# Editing a nanobody against an Erwinia rhodanese

The surface this nanobody covers on its target, a rhodanese from an unclassified Erwinia, is a patchwork of helices and loops. A hydrophobic patch of phenylalanine and leucine lies among small polar side chains and several glutamates.

The target sequence: MAFPPAEPQQSAQRLAEKLAHYADAWDLATDLAQGVDAIVVIDTRSEQHYQHGHIPGAVSFPHRLMTAESLAALDRSKVYITYCDGIGCNGSTKGAWKLASAGLRVKELIGGLDFWQRDQHPLAAGTEPGSWPQQSSQPECGC

The starting nanobody: EVQLVESGGGVVQPGGSLRLSCVASRITKKALLMAWYRQTPGNQRDWLATIDDEGDAEYADSVKGRFTVSRDNAKNTVYLQMNSLRPEDTALYYCRDYLRNYWGQGTLVTVSS

Folding the sequences together gives this model.
């Protein structure tokens, strides 16, 4: 083993932080399918990418266009889930950092839209958020 | 309720320029995230540009370098400067208050010789 693991208590603390800061696609898809109103999904990519495909119900809010005033206008009772294309894109982290700095509760979607698509979760397209498709089968989770 | 009114559309020759305006009224707070779209018959609206309340903007690849979005916060007005116009730019142009999801009624731009 190239690198020994951390001590168990250190690992538990760090992994609890990971769970607090990240959502996986299975949990998010389950919440969206159930119509959970407490969650707002934020697509932090450009609107051009959003129009070609986005998570159903997601709001297009490019991280480059987040300002103190526009973030202050958001509903503070919600939990915001940011995403970008995937691991090679830090727009989700930049957006989440801005949201958290403005006092909003936020998590990031692990794997972004790449893993969302790989796992065959639904997509919407165009200028509007769209809605979760009715009567779709539940996605399978490999976790 | 926000009301958005686009103006400045018209007929222009290829290579010409137009400046569109979008005036926001009936608001208690300034429009924070404003966007421009265009639409041809039978197609969905295509995003062109978005500007935030600090004046930073993003552009669709199809118009980058030719179109410039700007704003005058004192007038609650957003502008779209369109240069080097081409026949394919012919469309109905809309502005949108993105966070409140209000659309204007559009202004027609026709690029023809």
């Amino acid at each position: 083993m190239a690198f020994p693991p951390a001590e168990p208590q250190q690992s538990a603390q760090r992994l609890a932080e990971k769970l607090a800061h990240y959502a996986d696609a299975w949990d998010l898809a389950t919440d969206l399918a159930q119509g959970v109103d407490a969650i707002v999904v934020i697509d932090t990519r450009s609107e051009q990418h959003y129009q070609h495909g986005h998570i159903p119900g997601a709001v297009s809010f490019p991280h480059r266009l987040m300002t103190a005033e526009s973030l202050a206008a958001l509903d503070r009772s919600k939990v915001y889930i940011t995403y970008c294309d995937g691991i090679g894109c830090n727009g989700s982290t930049k957006g989440a950092w801005k949201l958290a700095s403005a006092g909003l509760r936020v998590k990031e979607l692990i794997g972004g839209l790449d893993f969302w698509q790989r796992d065959q979760h639904p997509l919407a397209a165009g200028t509007e958020p769209g809605s979760w498709p009715q009567q779709s089968s539940q996605p399978e989770c490999g976790c | 309720e926000v009301q958005l009114v686009e103006s400045g559309g018209g007929v222009v020759q290829p290579g010409g320029s137009l400046r569109l305006s979008c005036v926001a009224s009936r608001i208690t707070k300034k429009a924070l995230l404003m966007a421009w779209y265009r639409q041809t018959p039978g197609n969905q609206r295509d995003w062109l540009a978005t500007i935030d309340d600090e004046g930073d903007a993003e552009y669709a690849d199809s118009v980058k370098g030719r179109f410039t979005v700007s704003r005058d916060n004192a007038k609650n007005t957003v502008y779209l400067q369109m240069n080097s116009l081409r026949p394919e730019d012919t469309a109905l142009y809309y502005c949108r208050d993105y966070l409140r999801n209000y659309w204007g009624q559009g202004t027609l731009v026709t690029v023809s010789s």

All structures and outcomes here are computed predictions that no experiment has checked. Residues are numbered sequentially along each chain, without an antibody numbering scheme. Every edit is to the binder, and each variant is compared with the baseline, the best design up to that point.

## 1. Is Asp52Trp a predicted gain, loss or neutral change for binding?

A large predicted loss. Asp52, in the CDR2 loop, rests against the target's Leu65 and Thr67. With tryptophan there, the model cannot place the binder reliably, perhaps because the double ring is too bulky.

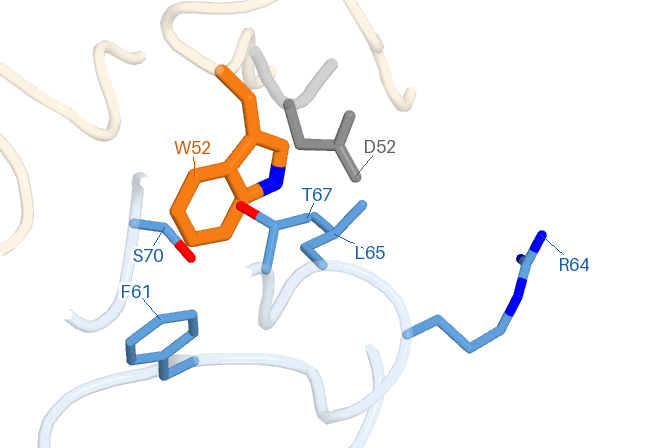
Asp52Trp near the target's Leu65 and Thr67, with the old side chain in gray, the new one in orange and target residues in blue. In every panel, a dashed line is a polar contact in that particular model; the text counts only contacts that most of the models share.

## 2. Is the Tyr98Phe variant predicted to bind more strongly than the baseline?

No, much more weakly. Tyr98, in CDR3, lies against the target's Glu47 and Ser60 and hydrogen-bonds to the serine's side chain and backbone. The variant has no dependable binding pose. An aromatic ring stripped of its hydroxyl may sit poorly among these polar neighbors.

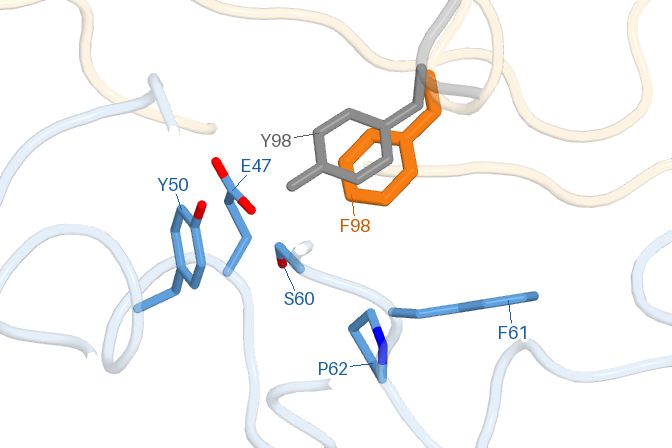
Tyr98Phe beside the target's Glu47 and Ser60.

## 3. Is Leu32Tyr expected to increase affinity?

No, a large decrease is expected. Leu32, in CDR1, leans on the target's Glu69 and Ser70. Tyrosine leaves the docking uncertain, possibly because a long, rigid ring fits badly against this helix.

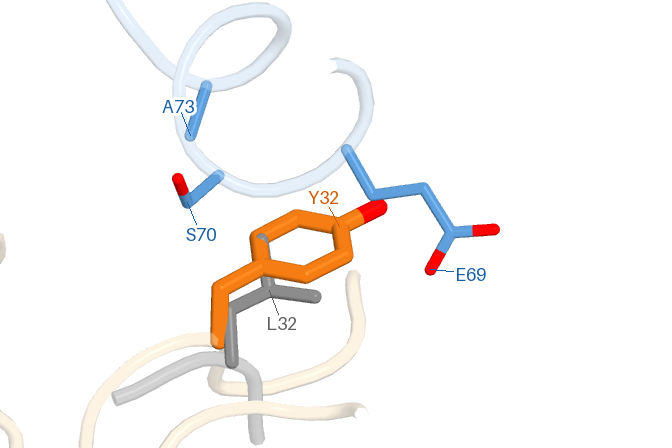
Leu32Tyr near the target's Glu69, Ser70 and Ala73.

## 4. How do Thr50Val, Glu58Pro and Leu99Phe together alter the modelled interaction?

They greatly diminish it. In CDR2, Thr50 touches the target's Leu65, and Glu58 touches Arg64 and Leu65. Leu99, in CDR3, meets the target's Phe61. No convincing complex emerges. Proline could distort the backbone, or phenylalanine could crowd the patch, but the effects cannot be separated.

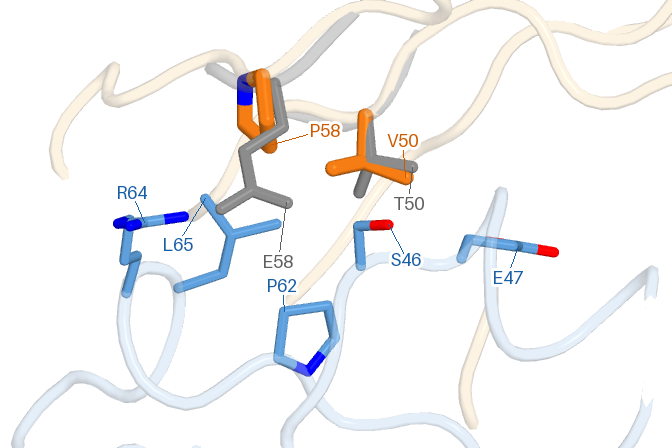
Glu58Pro and Thr50Val near the target's Arg64 and Leu65, with the variant laid onto the earlier design's pose.

## 5. Does Asp53Glu come out as a gain, a loss or neutral for binding?

A predicted loss. Both acids at this CDR2 position touch and hydrogen-bond to the target's Thr67. The longer glutamate also lies close to the target's Glu69, so repulsion between like charges may contribute.

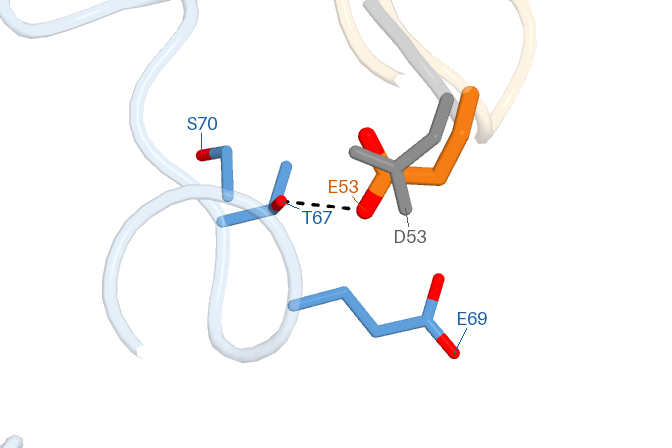
Asp53Glu beside the target's Thr67 and Glu69.

## 6. Do Leu32Arg, Asp53Gln and Glu54Gln make a stronger predicted binder?

No, a far weaker one. The edits replace Leu32's contact with the target's Glu69 and Ser70, along with the CDR2 acids that meet its Thr67. Adding positive charge and removing negative charge looks sensible near a glutamate, yet the model finds no trustworthy pose. No single edit can be blamed.

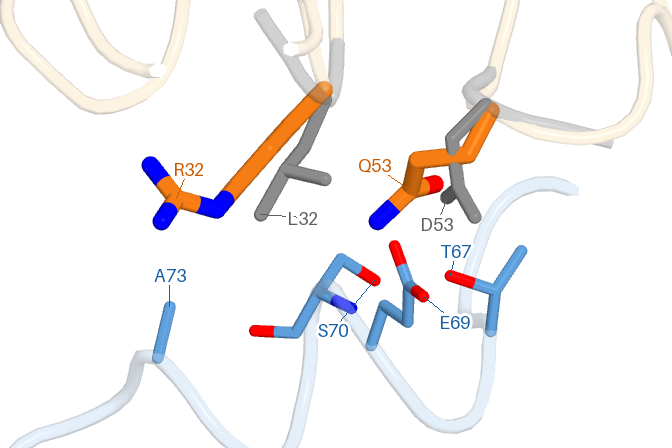
Leu32Arg and Asp53Gln near the target's Thr67, Glu69 and Ser70, with the variant laid onto the earlier design's pose.

## 7. Should we expect higher affinity from Leu33Ile?

No, a steep drop is expected. Leu33, in CDR1, nestles against the target's Phe61 and Leu65, and with isoleucine the binder's placement becomes unreliable. Isoleucine is equally large but branches nearer the backbone, which suggests that this patch is sensitive to shape.

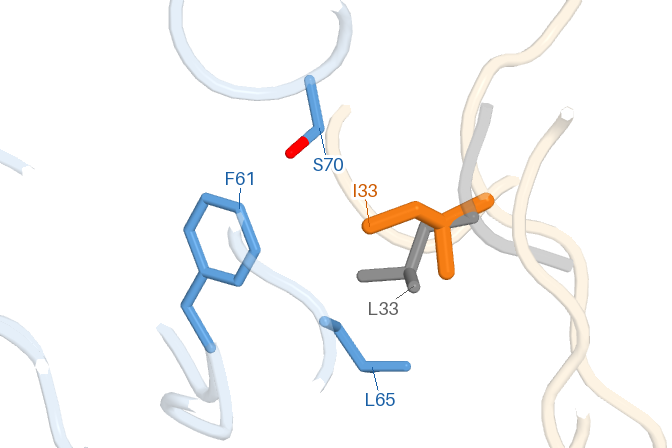
Leu33Ile against the target's Phe61 and Leu65.

## 8. What does Asn101His do to the predicted interaction?

It enhances it. Asn101, in CDR3, hydrogen-bonds to the target's Glu128, whereas histidine makes no lasting contact. The binder's Arg96 also loses its salt bridge to the target's Glu47, so the contacts don't explain the improvement. His101 joins the baseline.

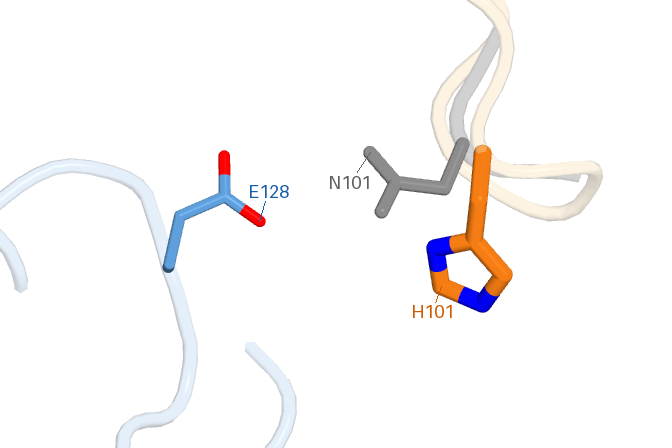
Asn101His near the target's Glu128.

## 9. With His101 in place, is Asp53Glu a gain, a loss or neutral?

A large predicted loss of binding. Here both acids bond to the target's Thr67 and both sit near its Glu69, so charge alone cannot explain the difference. The binder's Asp52 loses its contact with that threonine, hinting that the extra length disturbs the loop's fit.

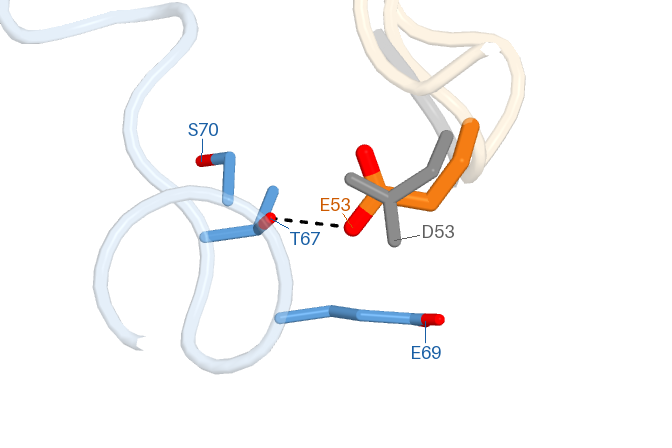
Asp53Glu near the target's Thr67, Glu69 and Ser70.

## 10. Is the Asp52Asn variant a stronger binder in the model?

Yes, it is predicted to be stronger. Aspartate only rests against the target's Leu65 and Thr67. Asparagine keeps the Thr67 contact and hydrogen-bonds to the Leu65 backbone, although the binder's Glu58 loses touch with the target's Arg64.

The likely advantage is that an amide of nearly the same size can donate a hydrogen bond, which a charged aspartate cannot. Asn52 is carried forward.

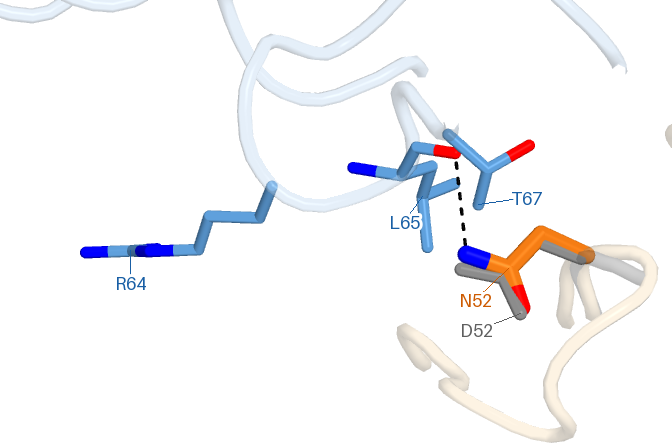
Asp52Asn beside the target's Arg64, Leu65 and Thr67.

## 11. Is Ala57Thr expected to raise affinity?

No, essentially no change is expected. Either residue at this CDR2 position only grazes the target's Leu65, so the added hydroxyl and methyl seem to have little to engage. The baseline keeps alanine.

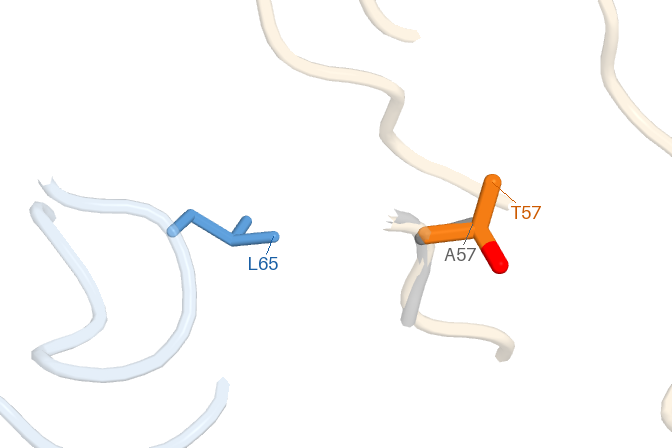
Ala57Thr near the target's Leu65.

## 12. How do Lys30Asp, Leu33Tyr and Asp53Tyr change the computed interaction?

They sharply diminish it. In the baseline, CDR1's Lys30 forms a salt bridge with the target's Glu69, while Leu33 covers the hydrophobic patch and Asp53 bonds to the target's Thr67. The variant cannot be docked with confidence. Charge reversal and added bulk are both plausible causes.

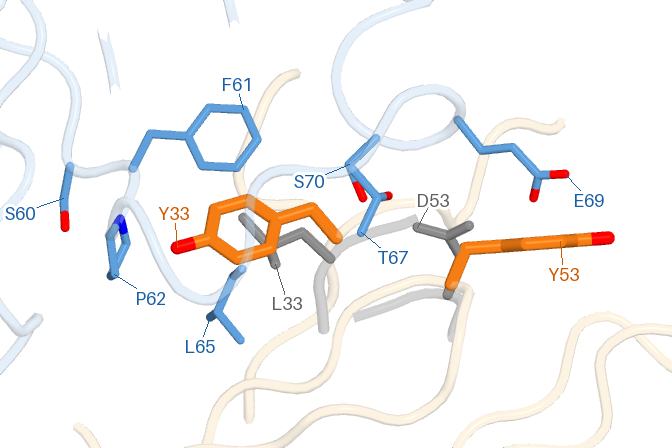
Leu33Tyr and Asp53Tyr near the target's Phe61, Leu65, Thr67 and Glu69.

## 13. Is Ala31Leu a gain, a loss or neutral for predicted binding?

It is about neutral. Neither side chain at this CDR1 position makes a consistent contact with the target, which probably leaves the larger one nothing to bury against. Alanine stays.

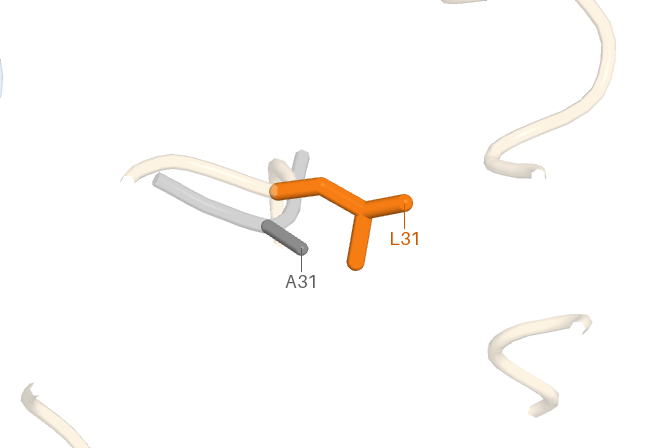
Ala31Leu, with no target residue close enough to be drawn.

## 14. Are Leu32Val, Asn52Asp and Tyr98Phe together predicted to strengthen binding?

No, they weaken it greatly. Val32 still meets the target's Glu69 and Ser70. Phe98 lies against the target's Glu47, Ser60 and Pro62, but without tyrosine's bond to the Ser60 backbone. Asp52 gives up the bond to the target's Leu65, and the binder's Asp53 and Glu54 both let go of its Thr67.

Extra packing by the binder's Leu33 and Leu99 does not compensate. The loosened CDR2 is a plausible cause, though the edits are not separated here.

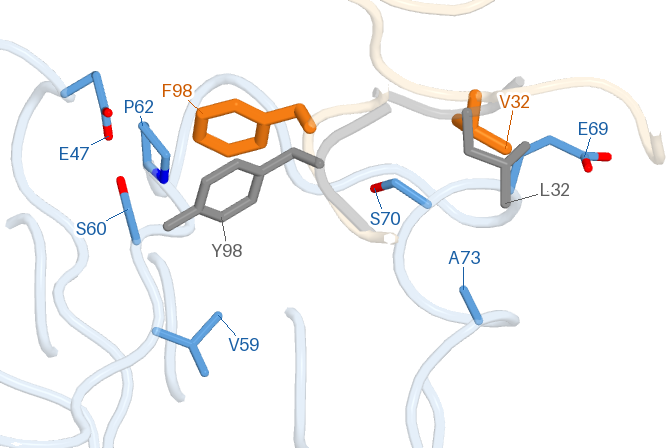
Tyr98Phe and Leu32Val near the target's Glu47, Ser60, Pro62, Glu69 and Ser70.

## 15. Is affinity expected to rise with Lys29Tyr, Tyr98Ile and His101Asn?

Yes, an increase is expected. Position 29, in CDR1, has no stable target contact before or after. Ile98 stays against the target's Ser60 without the backbone hydrogen bond, and Asn101 restores the bond to its Glu128.

The binder's Leu99 regains contact with the target's Phe61, and framework Trp103 bonds to its Glu128, while framework Asp61 loses some of its hold on the target's Gln48. CDR3 may be seated better overall, but this variant alone cannot assign the credit. All three edits enter the baseline.

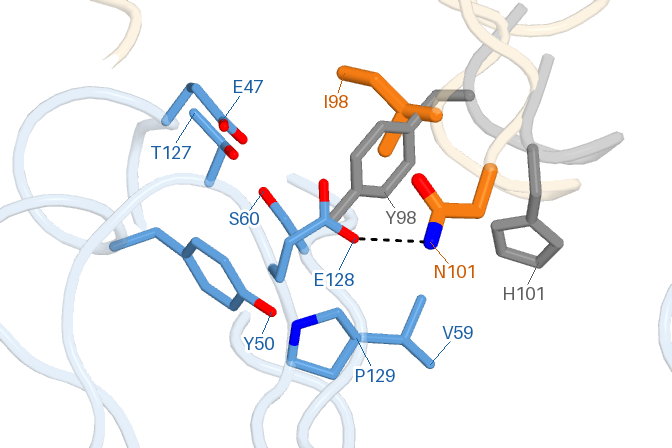
Tyr98Ile and His101Asn near the target's Glu47, Ser60 and Glu128.

## 16. How does Arg96Trp affect the modelled interaction?

It diminishes it severely. Arg96, in CDR3, forms salt bridges with the target's Glu47 and Glu128 and bonds to its Thr127 backbone. Tryptophan merely lies against Thr127 and Glu128, and the binder's Ile98 and Asn101 lose their contacts too.

Framework Arg45 picks up a salt bridge to the target's Glu128, but that is not enough. This acidic spot appears to favor a positive charge at position 96.

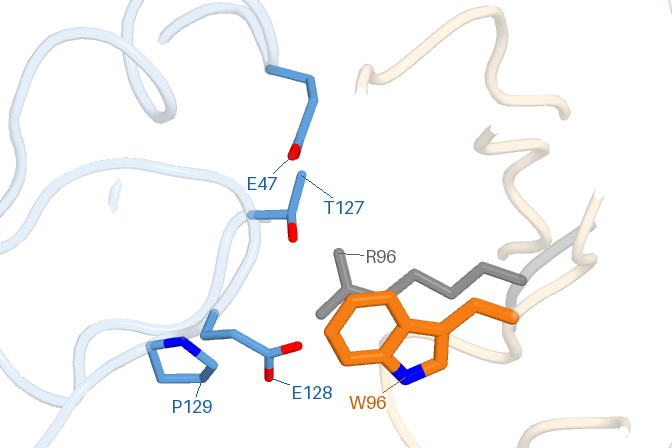
Arg96Trp among the target's Glu47, Thr127 and Glu128.

## 17. Does Ile98Tyr count as a gain, a loss or neutral for binding?

A predicted loss. Isoleucine simply touches the target's Ser60, while tyrosine touches and hydrogen-bonds to both Glu47 and Ser60. The binder's Asp61 also regains a bond to the target's Gln48.

These richer contacts don't explain the result, and they show that more hydrogen bonds need not mean a better design. The single edit does establish that the model prefers isoleucine to tyrosine in this background.

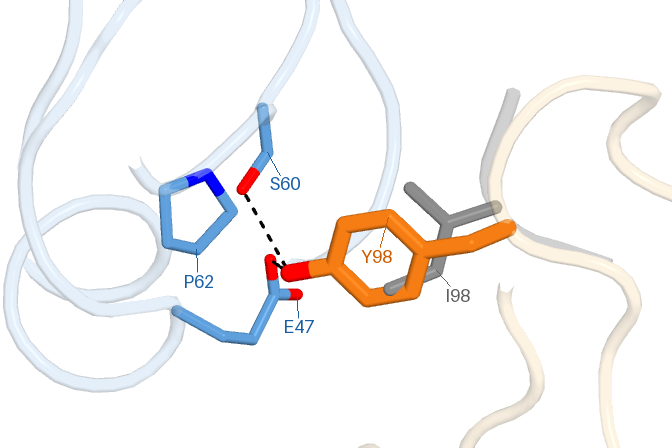
Ile98Tyr beside the target's Glu47, Ser60 and Pro62.

## What this target wants from a binder

The best design is variant 15, which carries Lys29Tyr, Asp52Asn and Tyr98Ile, with position 101 back at asparagine. It is predicted to bind far better than the starting nanobody, and its interface is modelled with confidence.

Its sequence: EVQLVESGGGVVQPGGSLRLSCVASRITYKALLMAWYRQTPGNQRDWLATINDEGDAEYADSVKGRFTVSRDNAKNTVYLQMNSLRPEDTALYYCRDILRNYWGQGTLVTVSS

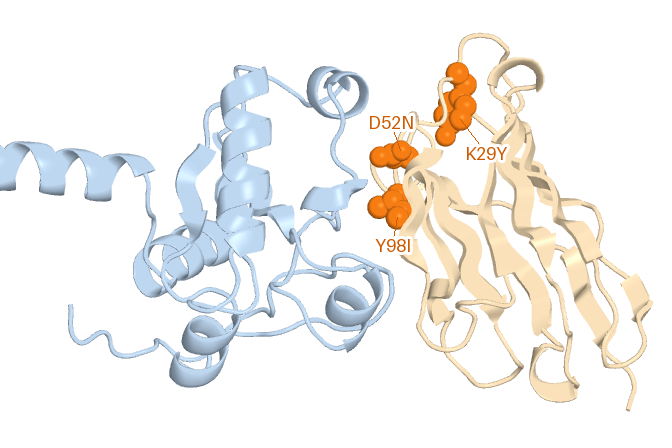
The final complex, with the target in pale blue, the binder in pale orange and the side chains that differ from the start as orange spheres.

At the target's Glu47 and Glu128, the predictions favor the positive charge of the binder's Arg96, supported by hydrogen bonds from Tyr37, Asn101 and Trp103. Over the target's Phe61 and Leu65, they favor leucine at binder position 33, with Leu99 and Thr50 alongside. Framework Arg45, Trp47 and Asp61 hold the target's Gln48 and Gln51, though they are never edited.

Along the target's stretch from Leu65 to Ser70, the favored binder residues are a small amide at 52, a short acid at 53 and leucine at 32, with Lys30 supplying a salt bridge. Beside the target's Ser60, isoleucine is preferred at 98 in the final background. The edits at 31 and 57 make little difference, Tyr29 is never tested alone, and the preference at 101 is unsettled.

The predictions argue against large aromatics at 32, 52 and 96, phenylalanine at 98, isoleucine at 33 and a longer acid at 53. Close fit seems to matter on this surface, where even a conservative swap can be costly.